The target was the cytochrome c biogenesis ATP-binding export protein CcmA from Pseudomonadota.

Target sequence: MPPAQLLVDNLECQRGDRVLFSGLNFQVEAGQLLLVEGENGAGKTSLLRLLCGLSRPAAGEVRWRGENIARHRAQFHNDMAYFGHHGGVKLELTALENLVAASALRRHVTVIEMEEALYQVGLGGFEDIPGRRLSAGQKQRLALARLLLSQATLWIMDEPFTALDVDGIALVGGLLERHAANGGLAVLTSHQPVELKTDLHRLRLG

Starting minibinder sequence: MNYFFNPKVFLEGFLAGEDEDVLREEVLKEQKTFDDLFEFFIFIVLNFPMTEENGEKLIDFFEKTLKRLEEILKEEAKQ

The two are predicted to dock like this:
Amino acid sequence: MPPAQLLVDNLECQRGDRVLFSGLNFQVEAGQLLLVEGENGAGKTSLLRLLCGLSRPAAGEVRWRGENIARHRAQFHNDMAYFGHHGGVKLELTALENLVAASALRRHVTVIEMEEALYQVGLGGFEDIPGRRLSAGQKQRLALARLLLSQATLWIMDEPFTALDVDGIALVGGLLERHAANGGLAVLTSHQPVELKTDLHRLRLG
Amino acid sequence: MNYFFNPKVFLEGFLAGEDEDVLREEVLKEQKTFDDLFEFFIFIVLNFPMTEENGEKLIDFFEKTLKRLEEILKEEAKQ
């Protein structure tokens, strides 16, 4: 299997007739975390959409393990996971039922694995609590449990530190540091300063 | 109807060849922002195996749905 690497080559992104960025080049190697910085409107969300393979660039390409993601989307998507603002929590389902629904089609995941993921994100004992009764921070922790259960090598995370208390920041930071230590990669955005114990590579847009 | 808001139900209809304009309007009843729409589709592509051909069709559908949402938001801003 080719080594895990995300490479962005001469990437251009447009919205309508406005160029948000062009000529963008960078790479993320196994074990590296990349922070994409910039003011709101600089193109951070548009970049994440291109990296997820849901938008086509105006020019250039994104490569995963040496292959253009546009030609190998299924293989790329099996190897990545996305974490966003909304978390995708179904309010009528319990925390455990949310994990069952998210996991059933990706790989076989046991109830024990799901319960361990909930414990790791601080939701031990909340397995049977409906999503509507979870706080905003607990919903975010549930989305982190789904990220863990994906077993994806590449994590693409939109504003994972926003609106977190000290414990939440420490949790996300610890998960990122462990992911990198195990040879994983991540691309994350933030409009606020982020400090981690491990090296954090930085890319500024705008 | 909660099952219309289920990504799996949408995908089943899409792959069965249901009318894309109807499917687009049903998706947009619930996904009112660009972020909502993106997260709806990224969930689908990451959690439901499909052929490369079907993946390409879905991405084309997503791009057209983004354009439709933009049109709706521009029209609402005129009012």

All structures and effects described here were predicted by a model, and none was tested in an experiment.

## Mutant 1: Glu39 to Leu

Binder Glu39, in helix 3, lay against target Tyr82, Gly84 and His86 and hydrogen-bonded to the backbone of His85 and His86. With Leu there, the modelled interaction got weaker, and the starting design remained the current lead. Leu touched target Tyr82 and Gly87, but its hydrocarbon side chain could not replace the hydrogen bonds, which probably explained the loss.

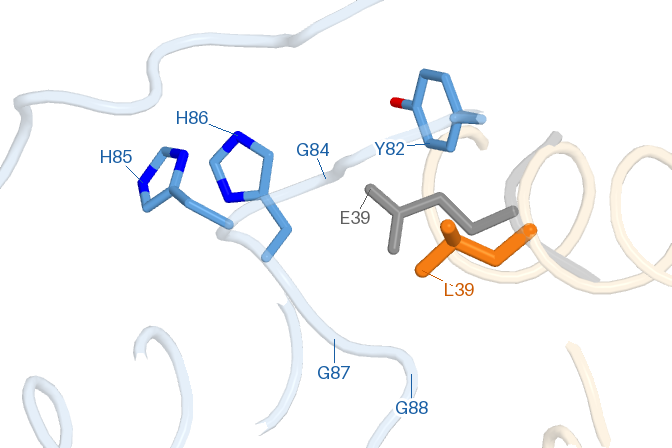
Binder Glu39 (gray) to Leu (orange), with target Tyr82, His85, His86 and their neighbours in blue. These views use one predicted model apiece and draw its polar contacts as dashes; the text goes by what most predictions agree on, which may be fewer bonds.

## Mutant 2: Asp36 to Ser, Ile59 to Val

Binder Asp36, in helix 3, hydrogen-bonded to target His86, while Ile59, in helix 4, contacted target Leu54 and Arg73. Computed binding went up, and this mutant became the current lead. Ser only grazed His86, whereas Val retained the Ile contacts and added target Arg56. The smaller side chains may have fitted more easily, but neither mutation could be credited alone.

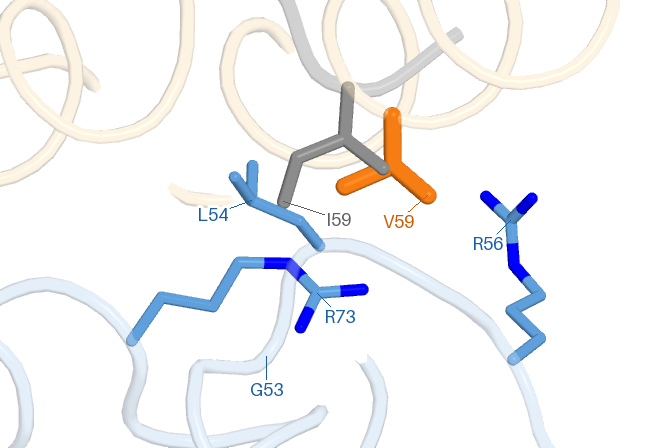
Binder Ile59 to Val, beside target Leu54, Arg56 and Arg73.

## Mutant 3: Lys67 to Asp

Lys67, in binder helix 4, had no lasting contact with the target. Reversing its charge strengthened the modelled interaction, and Asp67 was carried forward. It formed salt bridges with target Arg15 and Arg49, suggesting that an acid suited this basic patch better than Lys. The binder also shifted, bringing its Asp35 against target Tyr82, Gly84 and Gly88 and drawing its Glu39 away from target Tyr82 and His85.

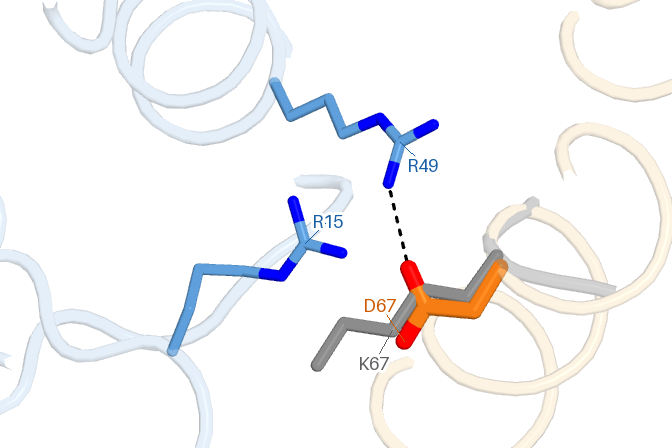
Binder Lys67 to Asp near target Arg15 and Arg49, with the old binder superimposed on the new pose.

## Mutant 4: Tyr3 to Asp, Leu66 to Phe

The binder's loop residue Tyr3 had no consistent target partner, while its Leu66, in helix 4, rested against target Arg49 and Leu54. Computed binding went down, so neither mutation was kept. Asp3 found no partner either, and Phe66 touched Leu54 but not Arg49. The ring may have fitted less well than Leu, although an effect of Asp3 could not be excluded.

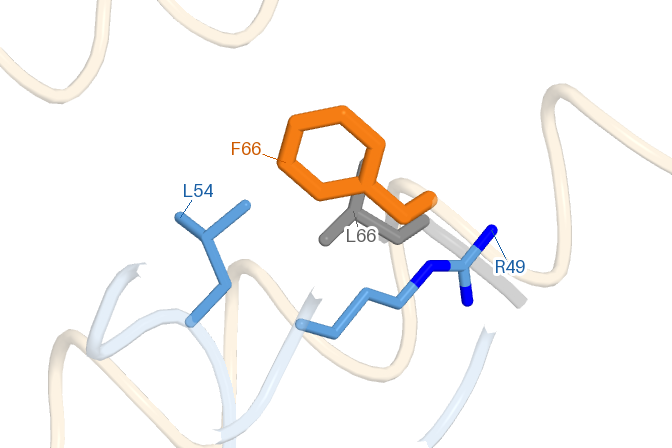
Binder Leu66 to Phe, with target Arg49 and Leu54.

## Mutant 5: Asp35 to Val

In binder helix 3, Asp35 contacted target Tyr82, Gly87 and Gly88, hydrogen-bonded to the Gly84 backbone and formed a salt bridge with Arg146. The modelled interaction got weaker with Val, and Asp was retained. Val preserved the packing but neither polar interaction, so the carboxylate appeared to matter in this pose.

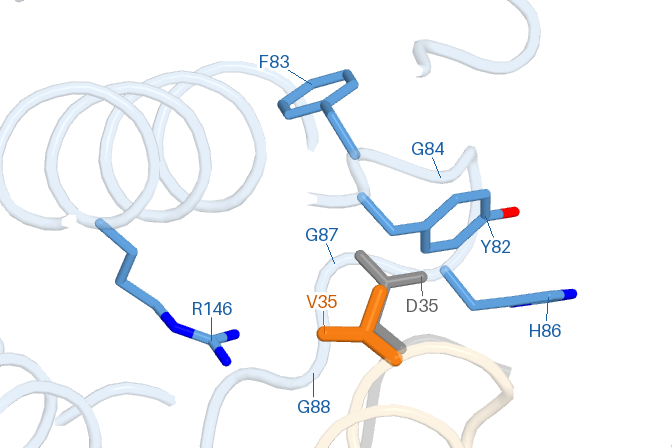
Binder Asp35 to Val, among target Tyr82, Gly84, Gly87, Gly88 and Arg146.

## Mutant 6: Phe4 to Gly, Phe43 to Tyr

Binder Phe4, in a loop, made no persistent target contact, and Phe43, in helix 3, leaned on target Leu105. Together the mutations lowered computed binding, leaving the current lead unchanged. Tyr43 still met Leu105 and Gly4 stayed off the interface, so the contacts did not explain the decline.

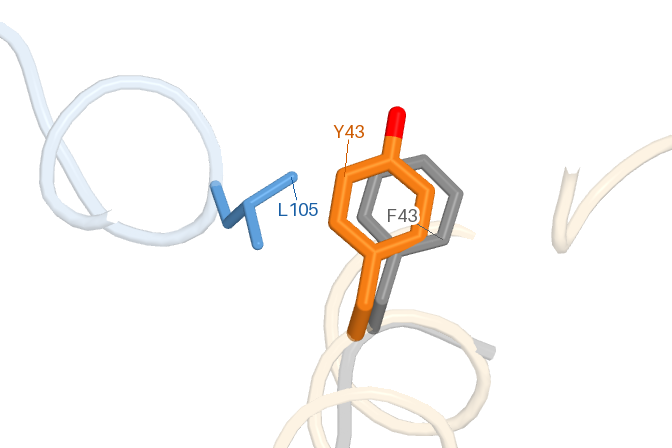
Binder Phe43 to Tyr, next to target Leu105.

## Mutant 7: Tyr3 to Gly, Glu70 to Leu

Binder Tyr3 lacked a regular partner, whereas Glu70, in helix 4, formed a salt bridge with target Arg49. The modelled interaction became much weaker, and the pair was dropped. Gly3 did not engage the target, Leu70 only brushed target Gly16, and the binder moved, separating its Asp35 from target Tyr82, Gly84 and Gly88. Losing an acid beside the basic patch was a plausible cause, though that mutation was not tested alone.

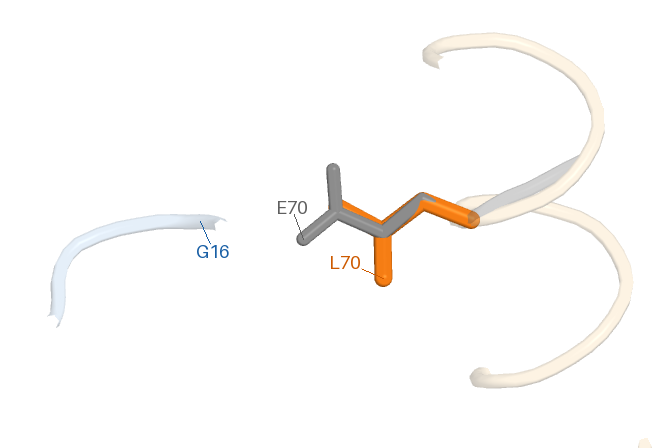
Binder Glu70 to Leu near target Gly16, with the old binder overlaid on the new pose.

## Mutant 8: Ser36 to Asp, Val45 to Glu

In binder helix 3, Ser36 scarcely reached target Lys90, and Val45 sat against target Arg73 and Ala74. Computed binding fell, and the current lead stood. Asp36 gained a salt bridge with Lys90 and Glu45 a hydrogen bond to target His77, but Glu45 no longer met Ala74, and binder Leu46 lost His77. The new polar contacts may not have repaid the cost of placing a charge among nonpolar side chains.

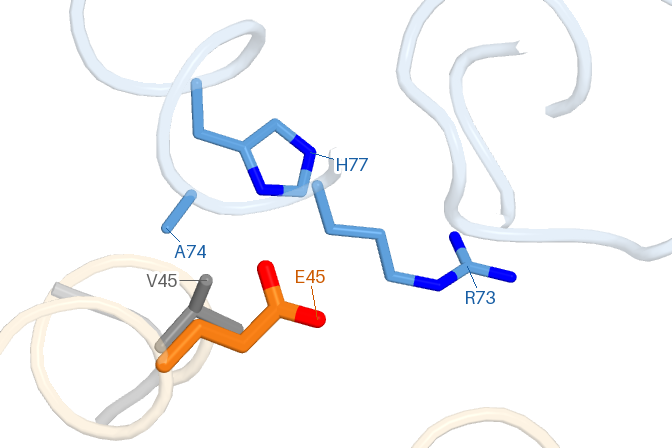
Binder Val45 to Glu, with target Arg73, Ala74 and His77.

## Mutant 9: Leu46 to Ser

Leu46, in binder helix 3, nestled against target Ala74, His77 and Asn78. Computed binding went down sharply with Ser, which was not kept. Ser made only marginal contact with His77, the pose changed, and binder Val45 came away from target Arg73 and Ala74. A bulky nonpolar side chain therefore seemed to anchor this end of the helix.

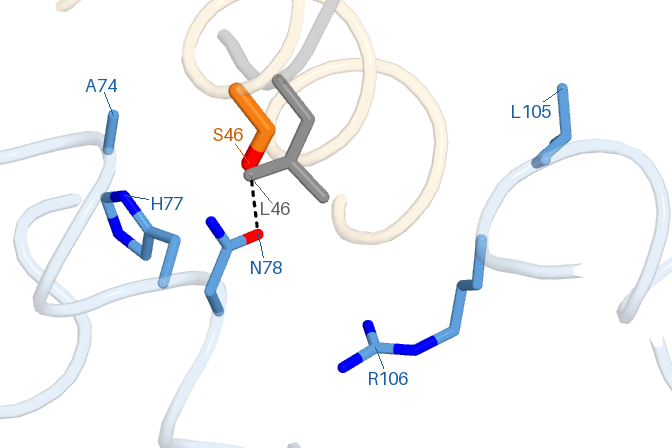
Binder Leu46 to Ser, near target Ala74, His77 and Asn78.

## Mutant 10: Asp35 to Val, Glu39 to Val

Binder Asp35 engaged target Tyr82, Gly84, Gly87, Gly88 and Arg146, while binder Glu39 now lay against target Leu105. Replacing both acids greatly weakened the modelled interaction, and the mutant was discarded. The binder could not be placed reliably, so no new contacts could be assigned. Nonpolar replacements had already fared poorly at each position, suggesting that this stretch of helix 3 needed polar groups.

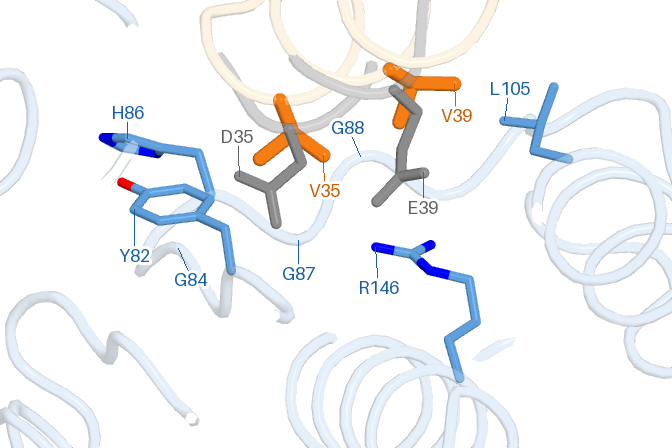
Binder Asp35 to Val and Glu39 to Val, with target Tyr82, Gly84, Leu105 and Arg146.

## Mutant 11: Ile42 to Val

Ile42, in binder helix 3, contacted target His77. Shortening it to Val made the modelled interaction stronger, and the mutation entered the current lead. Val touched the same histidine. A smaller branched side chain may have been easier to accommodate, but the contacts themselves offered no explanation.

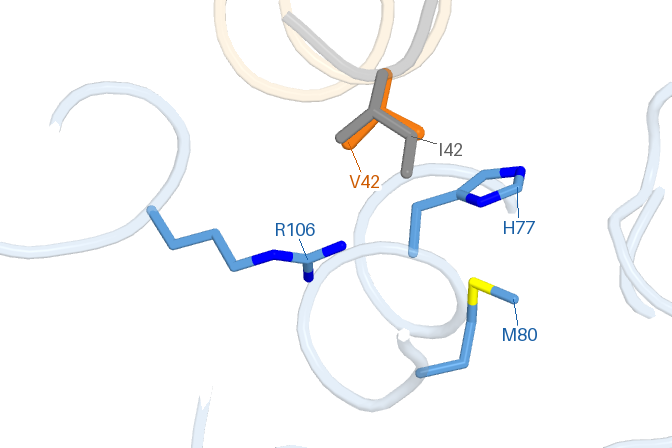
Binder Ile42 to Val, beside target His77, Met80 and Arg106.

## Mutant 12: Phe34 to Pro, Glu52 to Asp

Binder Phe34, in helix 3, skimmed target Arg49 and Tyr82, and Glu52, in helix 4, rested on target Arg71. Computed binding rose, and both mutations were carried forward. Pro34 only grazed Arg49, while Asp52 kept Arg71 and added a hydrogen bond to the target's Arg73 backbone. Binder Tyr3, Phe48 and Glu70 also picked up target Lys90, Leu105 and Arg15, respectively. The shorter acid may have been better placed, though Pro could also have contributed.

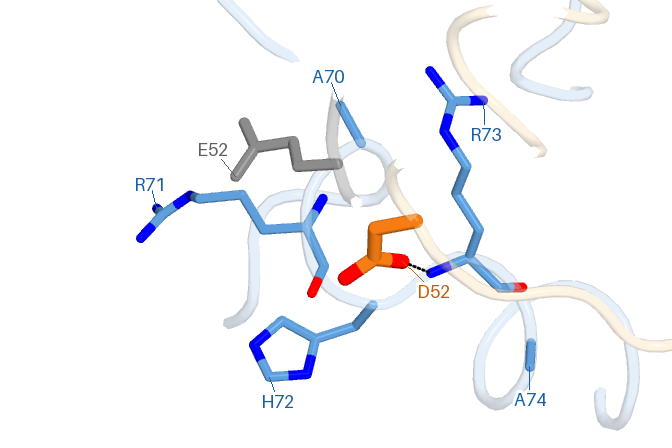
Binder Glu52 to Asp, along target Ala70 through Ala74.

## Mutant 13: Phe38 to Tyr

Phe38, in binder helix 3, sat among target Arg49, Cys52, Leu54 and Tyr82. Adding a hydroxyl made the modelled interaction far weaker, so Phe stayed. Tyr lost Cys52, and binder Phe48 and Phe62 lost target Leu105 and Arg49, respectively. This largely nonpolar site probably had neither room nor a suitable partner for the hydroxyl.

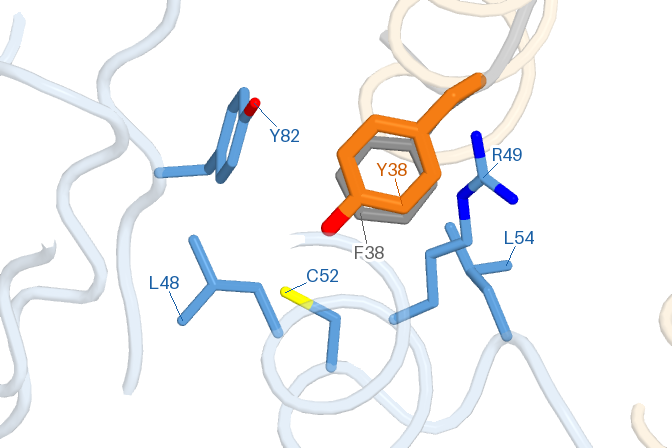
Binder Phe38 to Tyr, among target Arg49, Cys52, Leu54 and Tyr82.

## Mutant 14: Glu56 to Asp

Glu56, in binder helix 4, formed salt bridges with target Arg56 and Arg73. Computed binding was essentially unchanged with Asp, and the current lead kept Glu. Asp paired only with Arg73, suggesting that the bridge to Arg56 was dispensable while a negative charge remained here.

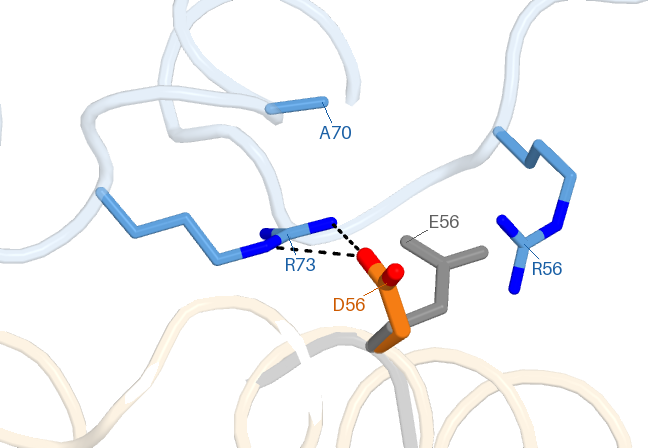
Binder Glu56 to Asp, with target Arg56, Ala70 and Arg73.

## Mutant 15: Phe38 to Leu, Met50 to Tyr

Binder Phe38 contacted target Arg49, Cys52, Leu54 and Tyr82, while the binder's loop residue Met50 hardly reached target Ala74. Computed binding dropped steeply, and neither mutation was retained. Leu38 lost Cys52. Tyr50 hydrogen-bonded to target His77 and the backbone of Arg73 and Ala74, but binder Asp52 lost its hold on target Arg71 and Arg73. An underfilled site at position 38, displacement of Asp52, or both could have been responsible.

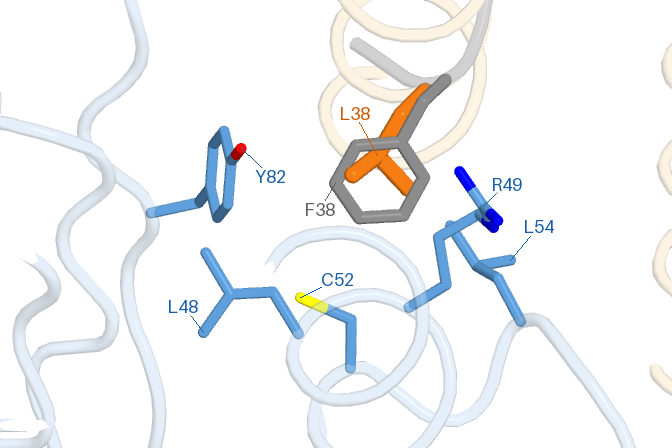
Binder Phe38 to Leu, with target Arg49, Cys52, Leu54 and Tyr82.

## Mutant 16: Asp52 to Glu, Phe62 to Tyr

In binder helix 4, Asp52 engaged target Arg71 and the Arg73 backbone, and Phe62 lay against target Arg49 and Leu54. The modelled interaction got much weaker, leaving the current lead in place. Glu52 kept the backbone hydrogen bond but moved from Arg71 to target His72 and Arg73. Tyr62 lost Arg49, and binder Glu63 lost a hydrogen bond to target Ser55. A hydroxyl may again have disturbed nonpolar packing, although the mutations were not separated.

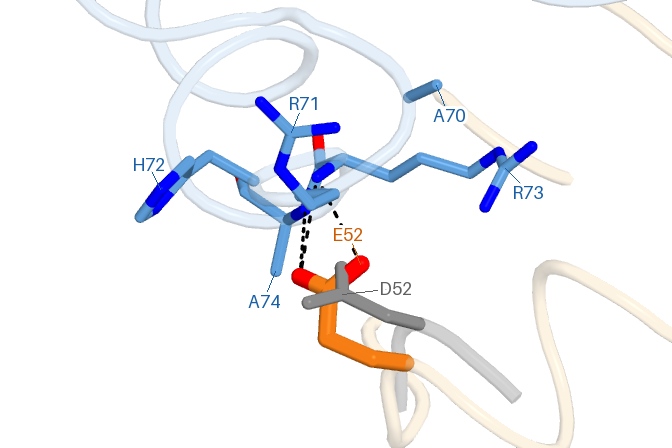
Binder Asp52 to Glu, beside target Arg71, His72 and Arg73.

## Mutant 17: Phe38 to Val

This mutation removed the binder ring that touched target Arg49, Cys52, Leu54 and Tyr82. Computed binding went down, and Phe was retained. Val reached only Arg49 and Tyr82, probably leaving the site underfilled. The contacts did not show why this cost less than Tyr had.

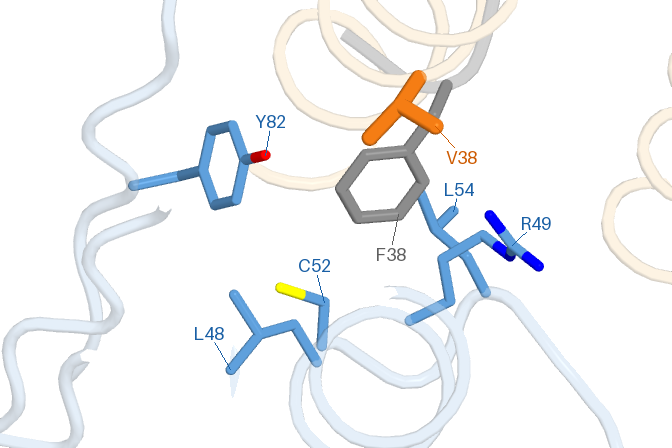
Binder Phe38 to Val, near target Arg49, Cys52, Leu54 and Tyr82.

## Mutant 18: Tyr3 to Leu

In the current lead, the binder's loop residue Tyr3 rested against target Lys90. The modelled interaction stayed about as strong with Leu, which was not adopted. Leu made no sustained target contact, implying that the Lys90 contact contributed little.

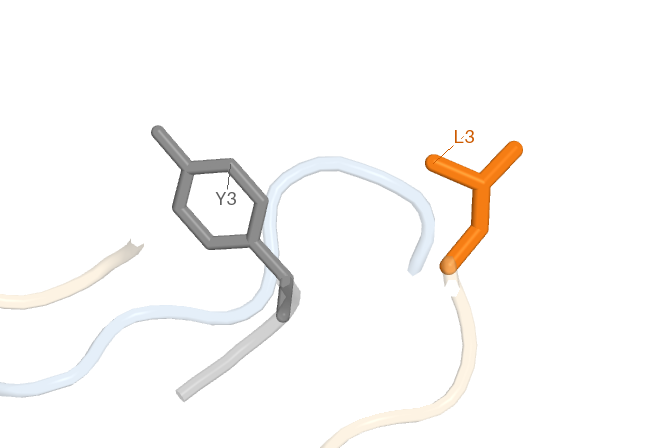
Binder Tyr3 to Leu, with the old binder superimposed on the new pose and no target residue near enough to show.

## Final design and target preferences

The best design was mutant 12, whose computed binding was far above that of the start. It carried Phe34 to Pro, Asp36 to Ser, Ile42 to Val, Glu52 to Asp, Ile59 to Val and Lys67 to Asp, and its interface was predicted with confidence.

Final sequence: MNYFFNPKVFLEGFLAGEDEDVLREEVLKEQKTPDSLFEFFVFIVLNFPMTDENGEKLVDFFEKTLDRLEEILKEEAKQ

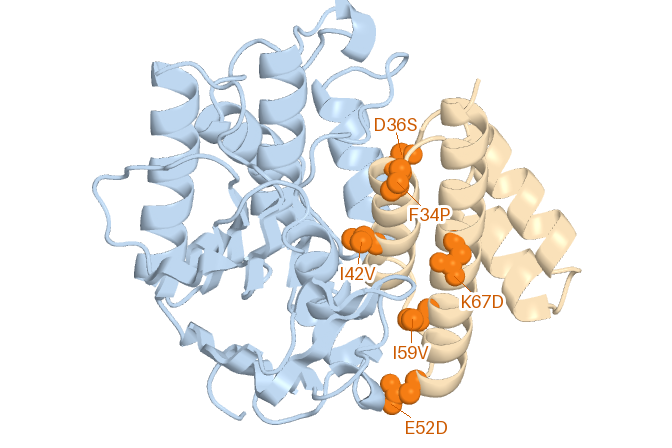
The final complex, with the target in pale blue, the binder in pale orange and side chains that differ from the start as orange spheres.

The predictions favored a nonpolar core against target Cys52, Leu54, His77 and Tyr82. On the binder, this meant Phe at position 38, Leu at 46 and a compact Val at 42. Paired mutations gave less direct support for Val45, Val59 and Phe62.

Around that core, the predictions favored binder acids: Glu39 facing the backbone of target His85 and His86, Asp52 at the target's Arg73 backbone, Glu or Asp at 56 near its side chain, and Glu70 near target Arg15. Binder Asp35 and Asp67 were also preferred when tested, although in the final model Asp35 lay near the like charge of target Asp158 and the Asp67 salt bridges were no longer evident.

The changes predicted to be worth avoiding were nonpolar residues at binder positions 35 and 39, a small polar residue at 46, and either a hydroxyl or a smaller side chain at 38. Added polar contacts did not rescue computed binding in mutants that also gave up core packing.